A binder for this site on ribose 5-phosphate isomerase B from Rhodospirillales faced a mixed chemical problem: the surface set hydrophobic side chains beside charged residues and loops with exposed backbone groups. All structures and outcomes described here were computed rather than measured, and real binding may differ.

Target sequence: MAKTKIAMGCDGAGYVMKAFLKEYLEGEGYEIVDVGCHSEEMCDYPIYARDLAYAIRERKADRGILVCGSGIGICIAANRYPWIRAATVYDETAARMTRAHNDANVMCLGGMLSGQWLARDCVDVFLKTGWDGLHAEGARHVPRIKMLDDPESDFDAFGKR

Starting minibinder sequence: VSYDDEPIWPSGSGESRKRVLDILAKALKAAETGDPEAKARFARVQRLLRNPDDHDEAAELVR

Co-folded model of the target and the binder:
Amino acid sequence: MAKTKIAMGCDGAGYVMKAFLKEYLEGEGYEIVDVGCHSEEMCDYPIYARDLAYAIRERKADRGILVCGSGIGICIAANRYPWIRAATVYDETAARMTRAHNDANVMCLGGMLSGQWLARDCVDVFLKTGWDGLHAEGARHVPRIKMLDDPESDFDAFGKR
Amino acid sequence: VSYDDEPIWPSGSGESRKRVLDILAKALKAAETGDPEAKARFARVQRLLRNPDDHDEAAELVR
């Protein structure tokens, strides 16, 4: 199997962190699709969340990493795309849980809130953690993910009340 | 929970992700009736879906 392909995006506040993580991941042998932005200059993070979301839809990448100042705004933007499940994380436990419980395909980081070593550890956990819904003890996550992906569906048909 | 040795299936693709969830949900609904064969089938579906090459087989089990 080929290694996971990773899309990366940021705004200006996230640029230094994205560049650090990109260099790290390229050194680990990952193929990176870098959608921008490409400097610390002020730019509009919804652009790069969109471009990353479409890189994933077009199967140019399997996972995404987005960075803005806090990680929150770019996460909100990414979650506007229904094939994206994005989570902002500030520690390794959150990085693990969003994969294991939520089957997130995009992780968001705050370049102004997290140190580079912590962010690198979060990325490592995010890229290596599977989804519990494909394993014996994770059946409860299946209806929850269905509800997340289709919020206008009949929730009574999917799970417990 | 395993930090797995299994390939990361591209759950990020909207089409592939929806298919996986639909197969799982069908198998789980049958298993929730309490039928032991349906429970075993759900576990088998979970195992098959961890490998992209086995997704068609998983789909056949819930047809």

The binder met the target with a long N-terminal loop and two helices. Each mutant was made from, and compared with, the parent sequence, meaning the best design up to that point. Changes always refer to binder residues.

The first mutant, L24->M + Q46->P, greatly reduced predicted binding. In helix 1, L24 had rested against target W131, L134 and V142, while Q46 in helix 2 had hydrogen bonded to the backbone of target G133 and H135. The mutant could not be placed reliably. Proline cannot donate such bonds and tends to disrupt helices, though the methionine may also have contributed.

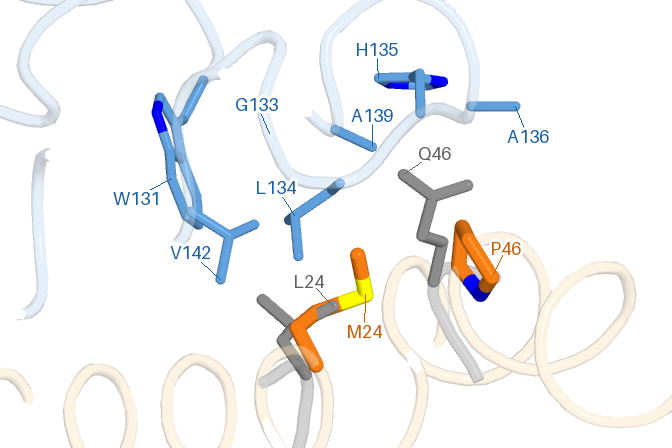
Q46->P and L24->M near target W131, G133, L134 and H135, with old side chains gray, new ones orange and target residues blue. In every panel, a dashed line is a polar contact in that particular model; only those that persist from model to model count as bonds in the text.

With S13->E + A25->G, predicted binding was essentially unchanged, and the parent sequence stayed. In the loop, glutamate replaced serine's hydrogen bond to target R59 with a salt bridge. Glycine in helix 1 gave up alanine's contact with target K146 and only grazed V142. A gain and a loss may have cancelled, or neither mattered much.

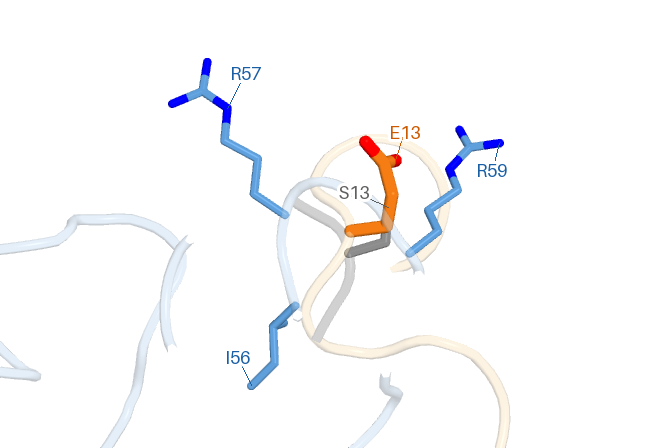
S13->E beside target I56, R57 and R59.

Predicted binding fell sharply for G12->N + A25->P. Binder G12 had lain at the edge of target I56, D62, W83 and N105, and no dependable arrangement emerged for the mutant. Proline probably distorted helix 1, although the loop may also have needed glycine's flexibility.

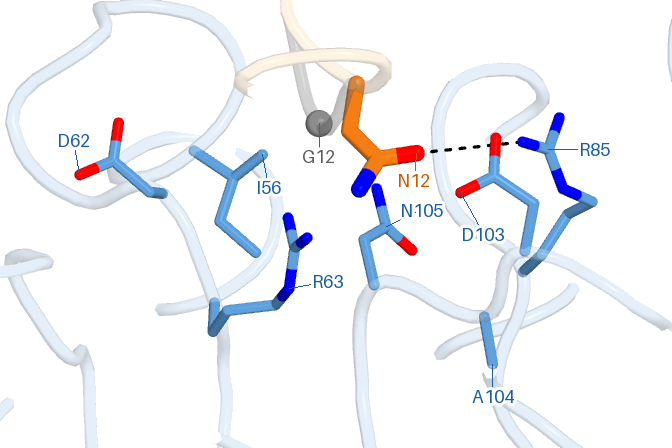
G12->N among target I56, D62, R63 and N105.

The mutant L24->F + L28->M showed much reduced predicted binding. Both leucines of helix 1 had touched target V142, and without them the binder's position became uncertain. Since the replacements were also hydrophobic, the result suggested that shape mattered at this patch as well as oiliness.

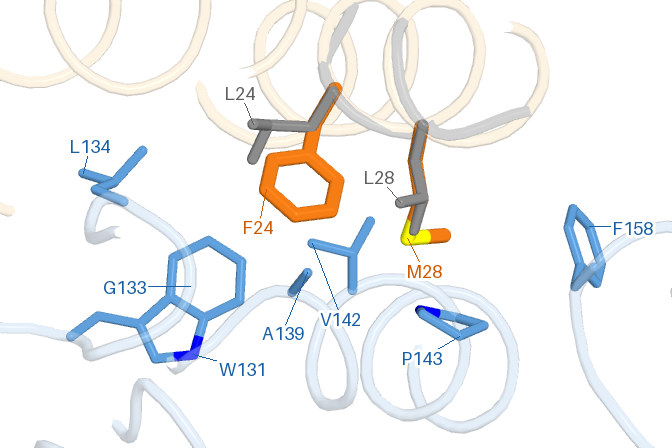
L24->F and L28->M, laid onto the parent's pose, near target W131, L134 and V142.

D22->Y + R50->Y strongly reduced predicted binding. Binder D22 in helix 1 had formed a salt bridge with target K146, and R50 in helix 2 had hydrogen bonded to target H135 and the backbone of L134. No trustworthy complex was obtained. The tyrosines removed both charges, and either loss could have been responsible.

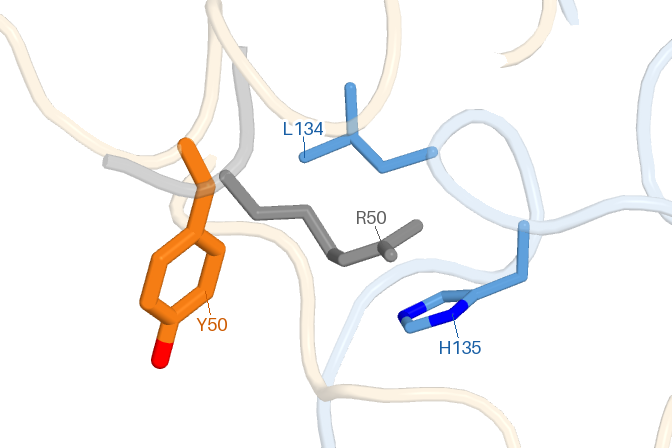
R50->Y, laid onto the parent's pose, beside target L134 and H135.

P10->S + L21->I + A25->I improved predicted binding and became the parent sequence. In helix 1, A25 had reached only target K146, whereas isoleucine also covered V142, P143 and F158. Binder I21 kept leucine's contacts with target W131, I145 and K146, and S10 in the loop gained a hydrogen bond to target D62. Fuller burial of the hydrophobic patch was a plausible cause, but the three changes were not tested separately.

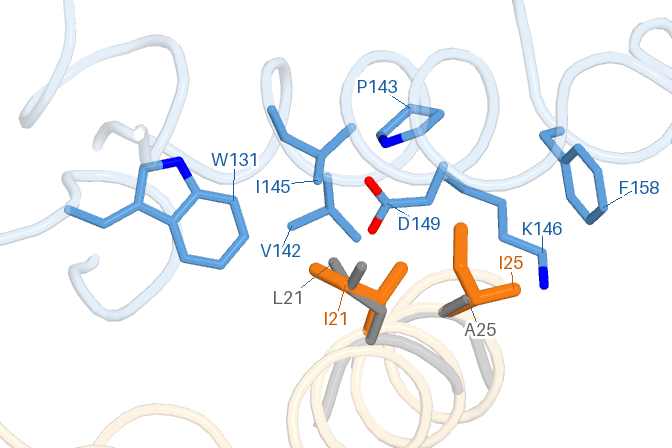
L21->I and A25->I against target W131, V142, P143, K146 and F158.

After D4->Y + S10->Q, predicted binding stayed about the same, and neither loop change was kept. Tyrosine made less contact with target K128 than aspartate had, and glutamine lost the hydrogen bond to target D62. That bond therefore seemed to contribute little in this background.

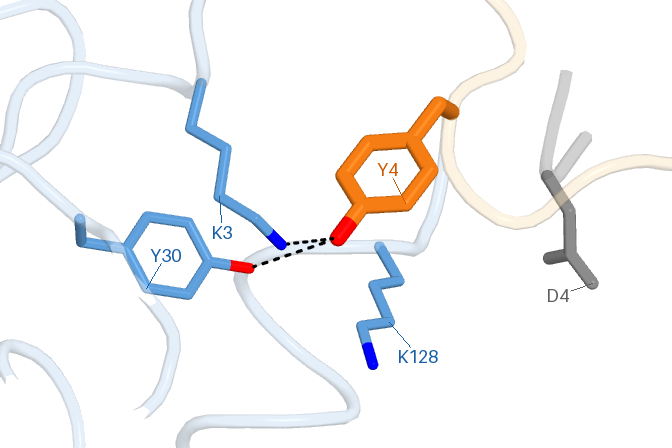
D4->Y near target K3, Y30 and K128, with the old binder laid onto the new pose.

S13->A + L24->G brought a large reduction in predicted binding, and the mutant had no well-defined placement. Binder S13 had only brushed the target in this parent, while L24 had nestled among target W131, L134 and V142. Glycine removes that side chain and favors helices poorly, making it the likelier cause.

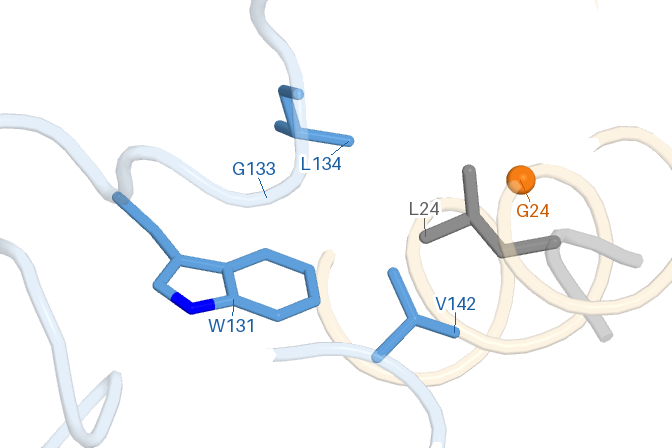
L24->G, laid onto the parent's pose, near target W131, L134 and V142.

For R17->Y + E32->D, predicted binding improved, and both changes were carried forward. At the end of the binder's loop, R17 had sat close to another positive charge, target R85. Tyrosine instead lay against target P82 and W83, plausibly trading repulsion for ring packing. In helix 1, D32 formed a salt bridge with target R161. The loop's hydrogen bonds also changed: binder S10 switched from target D62 to N105, binder S11 engaged target R85, and the backbone of binder W9 engaged target R63.

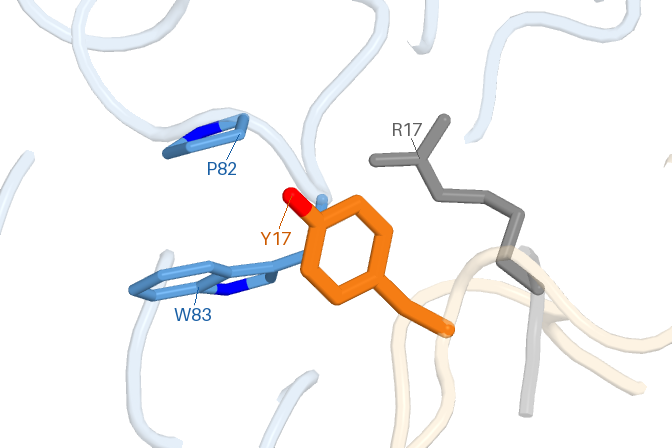
R17->Y beside target P82 and W83, with the old binder laid onto the new pose.

Predicted binding was greatly reduced by K18->I + R50->Y. At the start of helix 1, isoleucine touched target W83 but gave up lysine's salt bridge to target D150. Binder Y50 still hydrogen bonded to target H135, yet lost arginine's bond to the backbone of L134. The new hydrogen bonds of binder W9, S10 and S11 vanished too, and fresh contacts from binder E6 and Y17 apparently could not compensate.

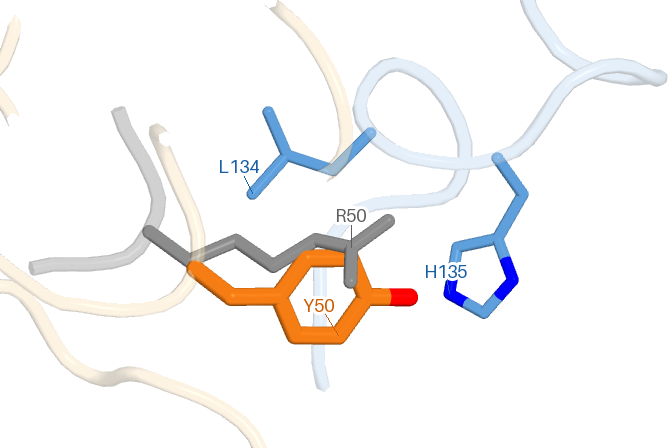
R50->Y next to target L134 and H135.

The pair Y17->M + L49->V reduced predicted binding severely. Methionine left target P82 and W83 for N105, and the shorter valine in helix 2 scarcely reached target L134, which leucine had covered. The same loop hydrogen bonds were lost again. Both the ring and the longer aliphatic side chain may have helped to seat the binder.

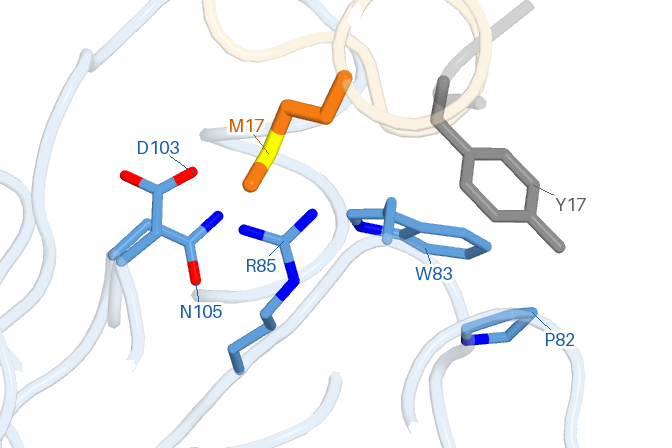
Y17->M among target P82, W83, R85 and N105.

With S16->D + D32->E, predicted binding improved, giving a new parent sequence. Loop position 16 had no lasting contact before or after, and restoring glutamate at 32 removed the salt bridge to target R161. Binder K18 gained packing against target D150, while binder L28 lost its contact with target R161. These contacts did not explain the gain.

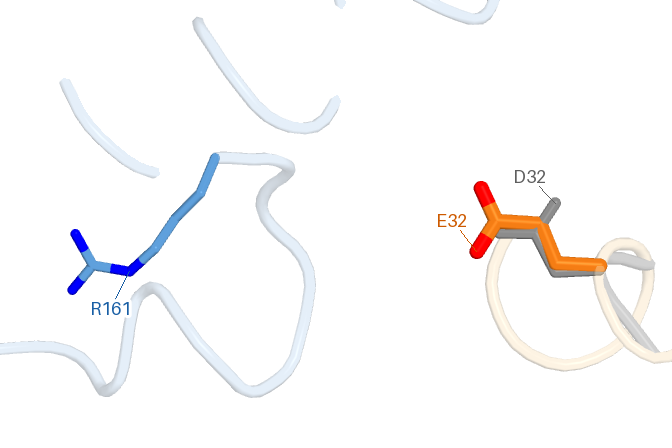
D32->E near target R161.

E32->Q + E37->A left predicted binding effectively unchanged and was not retained. Neither position, in helix 1 and helix 2 respectively, engaged the target consistently with either side chain, which fitted their tolerance of losing a charge.

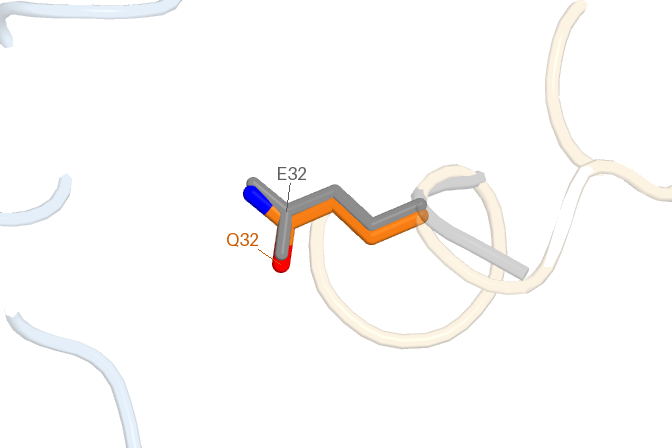
E32->Q, with no target residue close enough to be drawn.

Predicted binding was about level for D4->E + S13->N, so the parent sequence remained. Serine had touched target R59, whereas asparagine met target I56 and hydrogen bonded to N105 and the backbone of D62. Binder E4 only skimmed target K128. Meanwhile binder S10 moved from target N105 to D103, and binder G14 lost its backbone bond to target R57. The loop seemed to exchange one set of polar contacts for another of similar value.

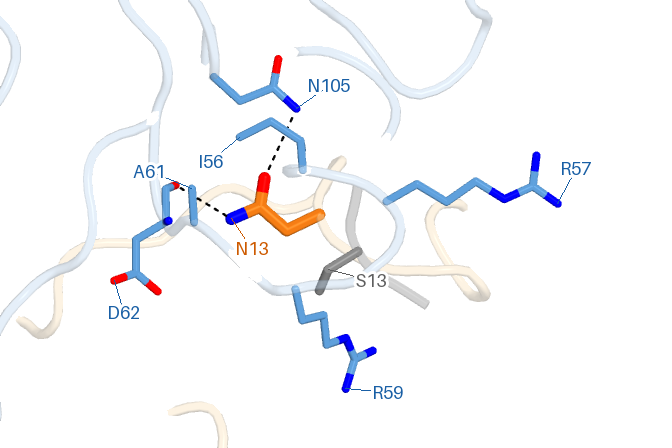
S13->N among target I56, R59, D62 and N105.

The mutant E6->Q + E15->V had far lower predicted binding. Binder E6 had hydrogen bonded to target H135, but glutamine found no stable partner, and loop position 15 remained peripheral. The binder shifted, and its Y3 lost hold of target G130, D132 and H135. The carboxylate at 6 may have secured this end of the loop, although valine could also have altered the loop's shape.

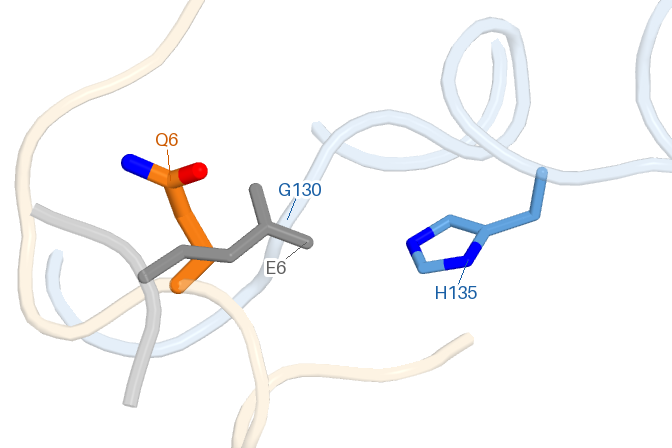
E6->Q near target G130 and H135.

E6->L + S10->A reduced predicted binding by a wide margin. Neither new side chain could hydrogen bond, so the respective links to target H135 and N105 disappeared. The binder moved, and its W9 and S11 lost their bonds as well. Together with the preceding mutant, this suggested that the loop's polar contacts helped to set the binder's orientation.

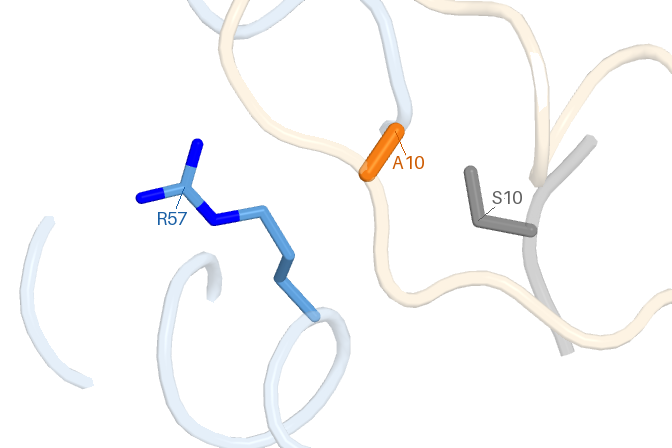
S10->A with target R57, the old binder laid onto the new pose.

For D4->E + W9->Y + E32->Q, predicted binding was reduced. Binder E4 gained a salt bridge to target K128, and Q32 remained unengaged. Tyrosine at 9 lay against target D103 and L134, but the backbone bond to target R63 was gone, as were the hydrogen bonds of binder Y3 and S10. The new contacts apparently counted for less than those they displaced.

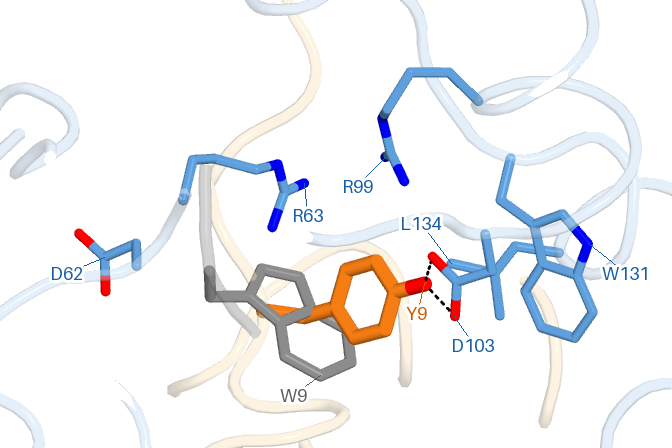
W9->Y among target R63, D103 and L134.

Y3->D + Y17->F produced a steep reduction in predicted binding. Binder Y3 had packed against target G130 and H135 and hydrogen bonded to D132, while aspartate held none of these, perhaps repelled by that acidic residue. Phenylalanine preserved the contacts with target P82 and W83, which pointed toward position 3 as the cause. However, binder I8, S13 and G14 also lost contacts, so a role for the hydroxyl at 17 could not be excluded.

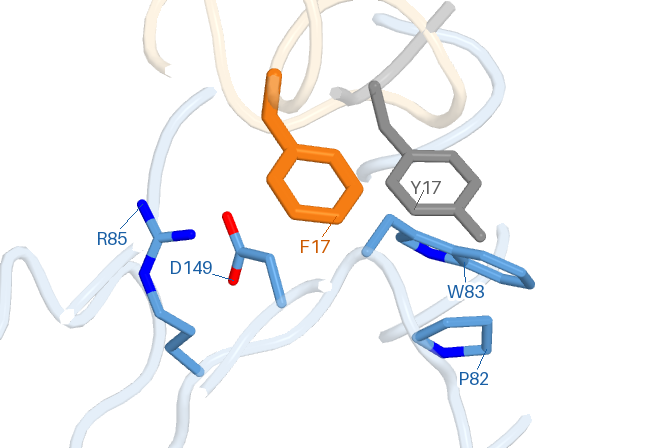
Y17->F beside target P82, W83, R85 and D149.

The best design overall carried P10->S + S16->D + R17->Y + L21->I + A25->I, with position 32 back at its original glutamate. Its predicted binding was greatly improved over the start, and its interface was modelled with confidence.

Final sequence: VSYDDEPIWSSGSGEDYKRVIDILIKALKAAETGDPEAKARFARVQRLLRNPDDHDEAAELVR

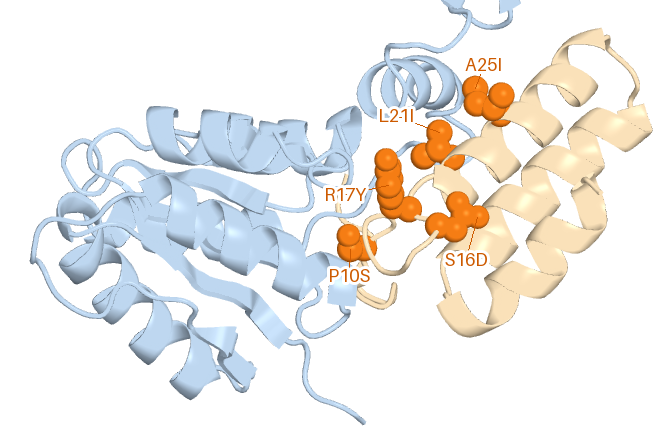
The whole final complex, with the target pale blue, the binder pale orange and side chains that differ from the start as orange spheres.

The predictions favored a binder that covered target W131, L134, V142, P143, I145 and F158 with branched aliphatic side chains, here I21, L24, I25 and L28. Complementary charges flanked them, with binder K18 facing target D150 and binder D22 facing target K146. On helix 2, the hydrogen bond donors Q46 and R50 held the target backbone from G133 to H135, supported by hydrophobic F42 and L49. In the loop, the predictions preferred tyrosine at 17 against target P82 and W83, tyrosine at 3 and glutamate at 6 around target H135, and a conformation that let binder W9, S10 and S11 bond to target R63, N105 and R85. Binder positions 4, 13, 32 and 37 tolerated some variation.

Because changes always came in groups, these preferences remained inferences. The predictions argued against proline in the helices, reshaping or removing binder L24, shortening L49, replacing R50 with tyrosine, and giving up the flanking salt bridges or the loop's contacts around target H135.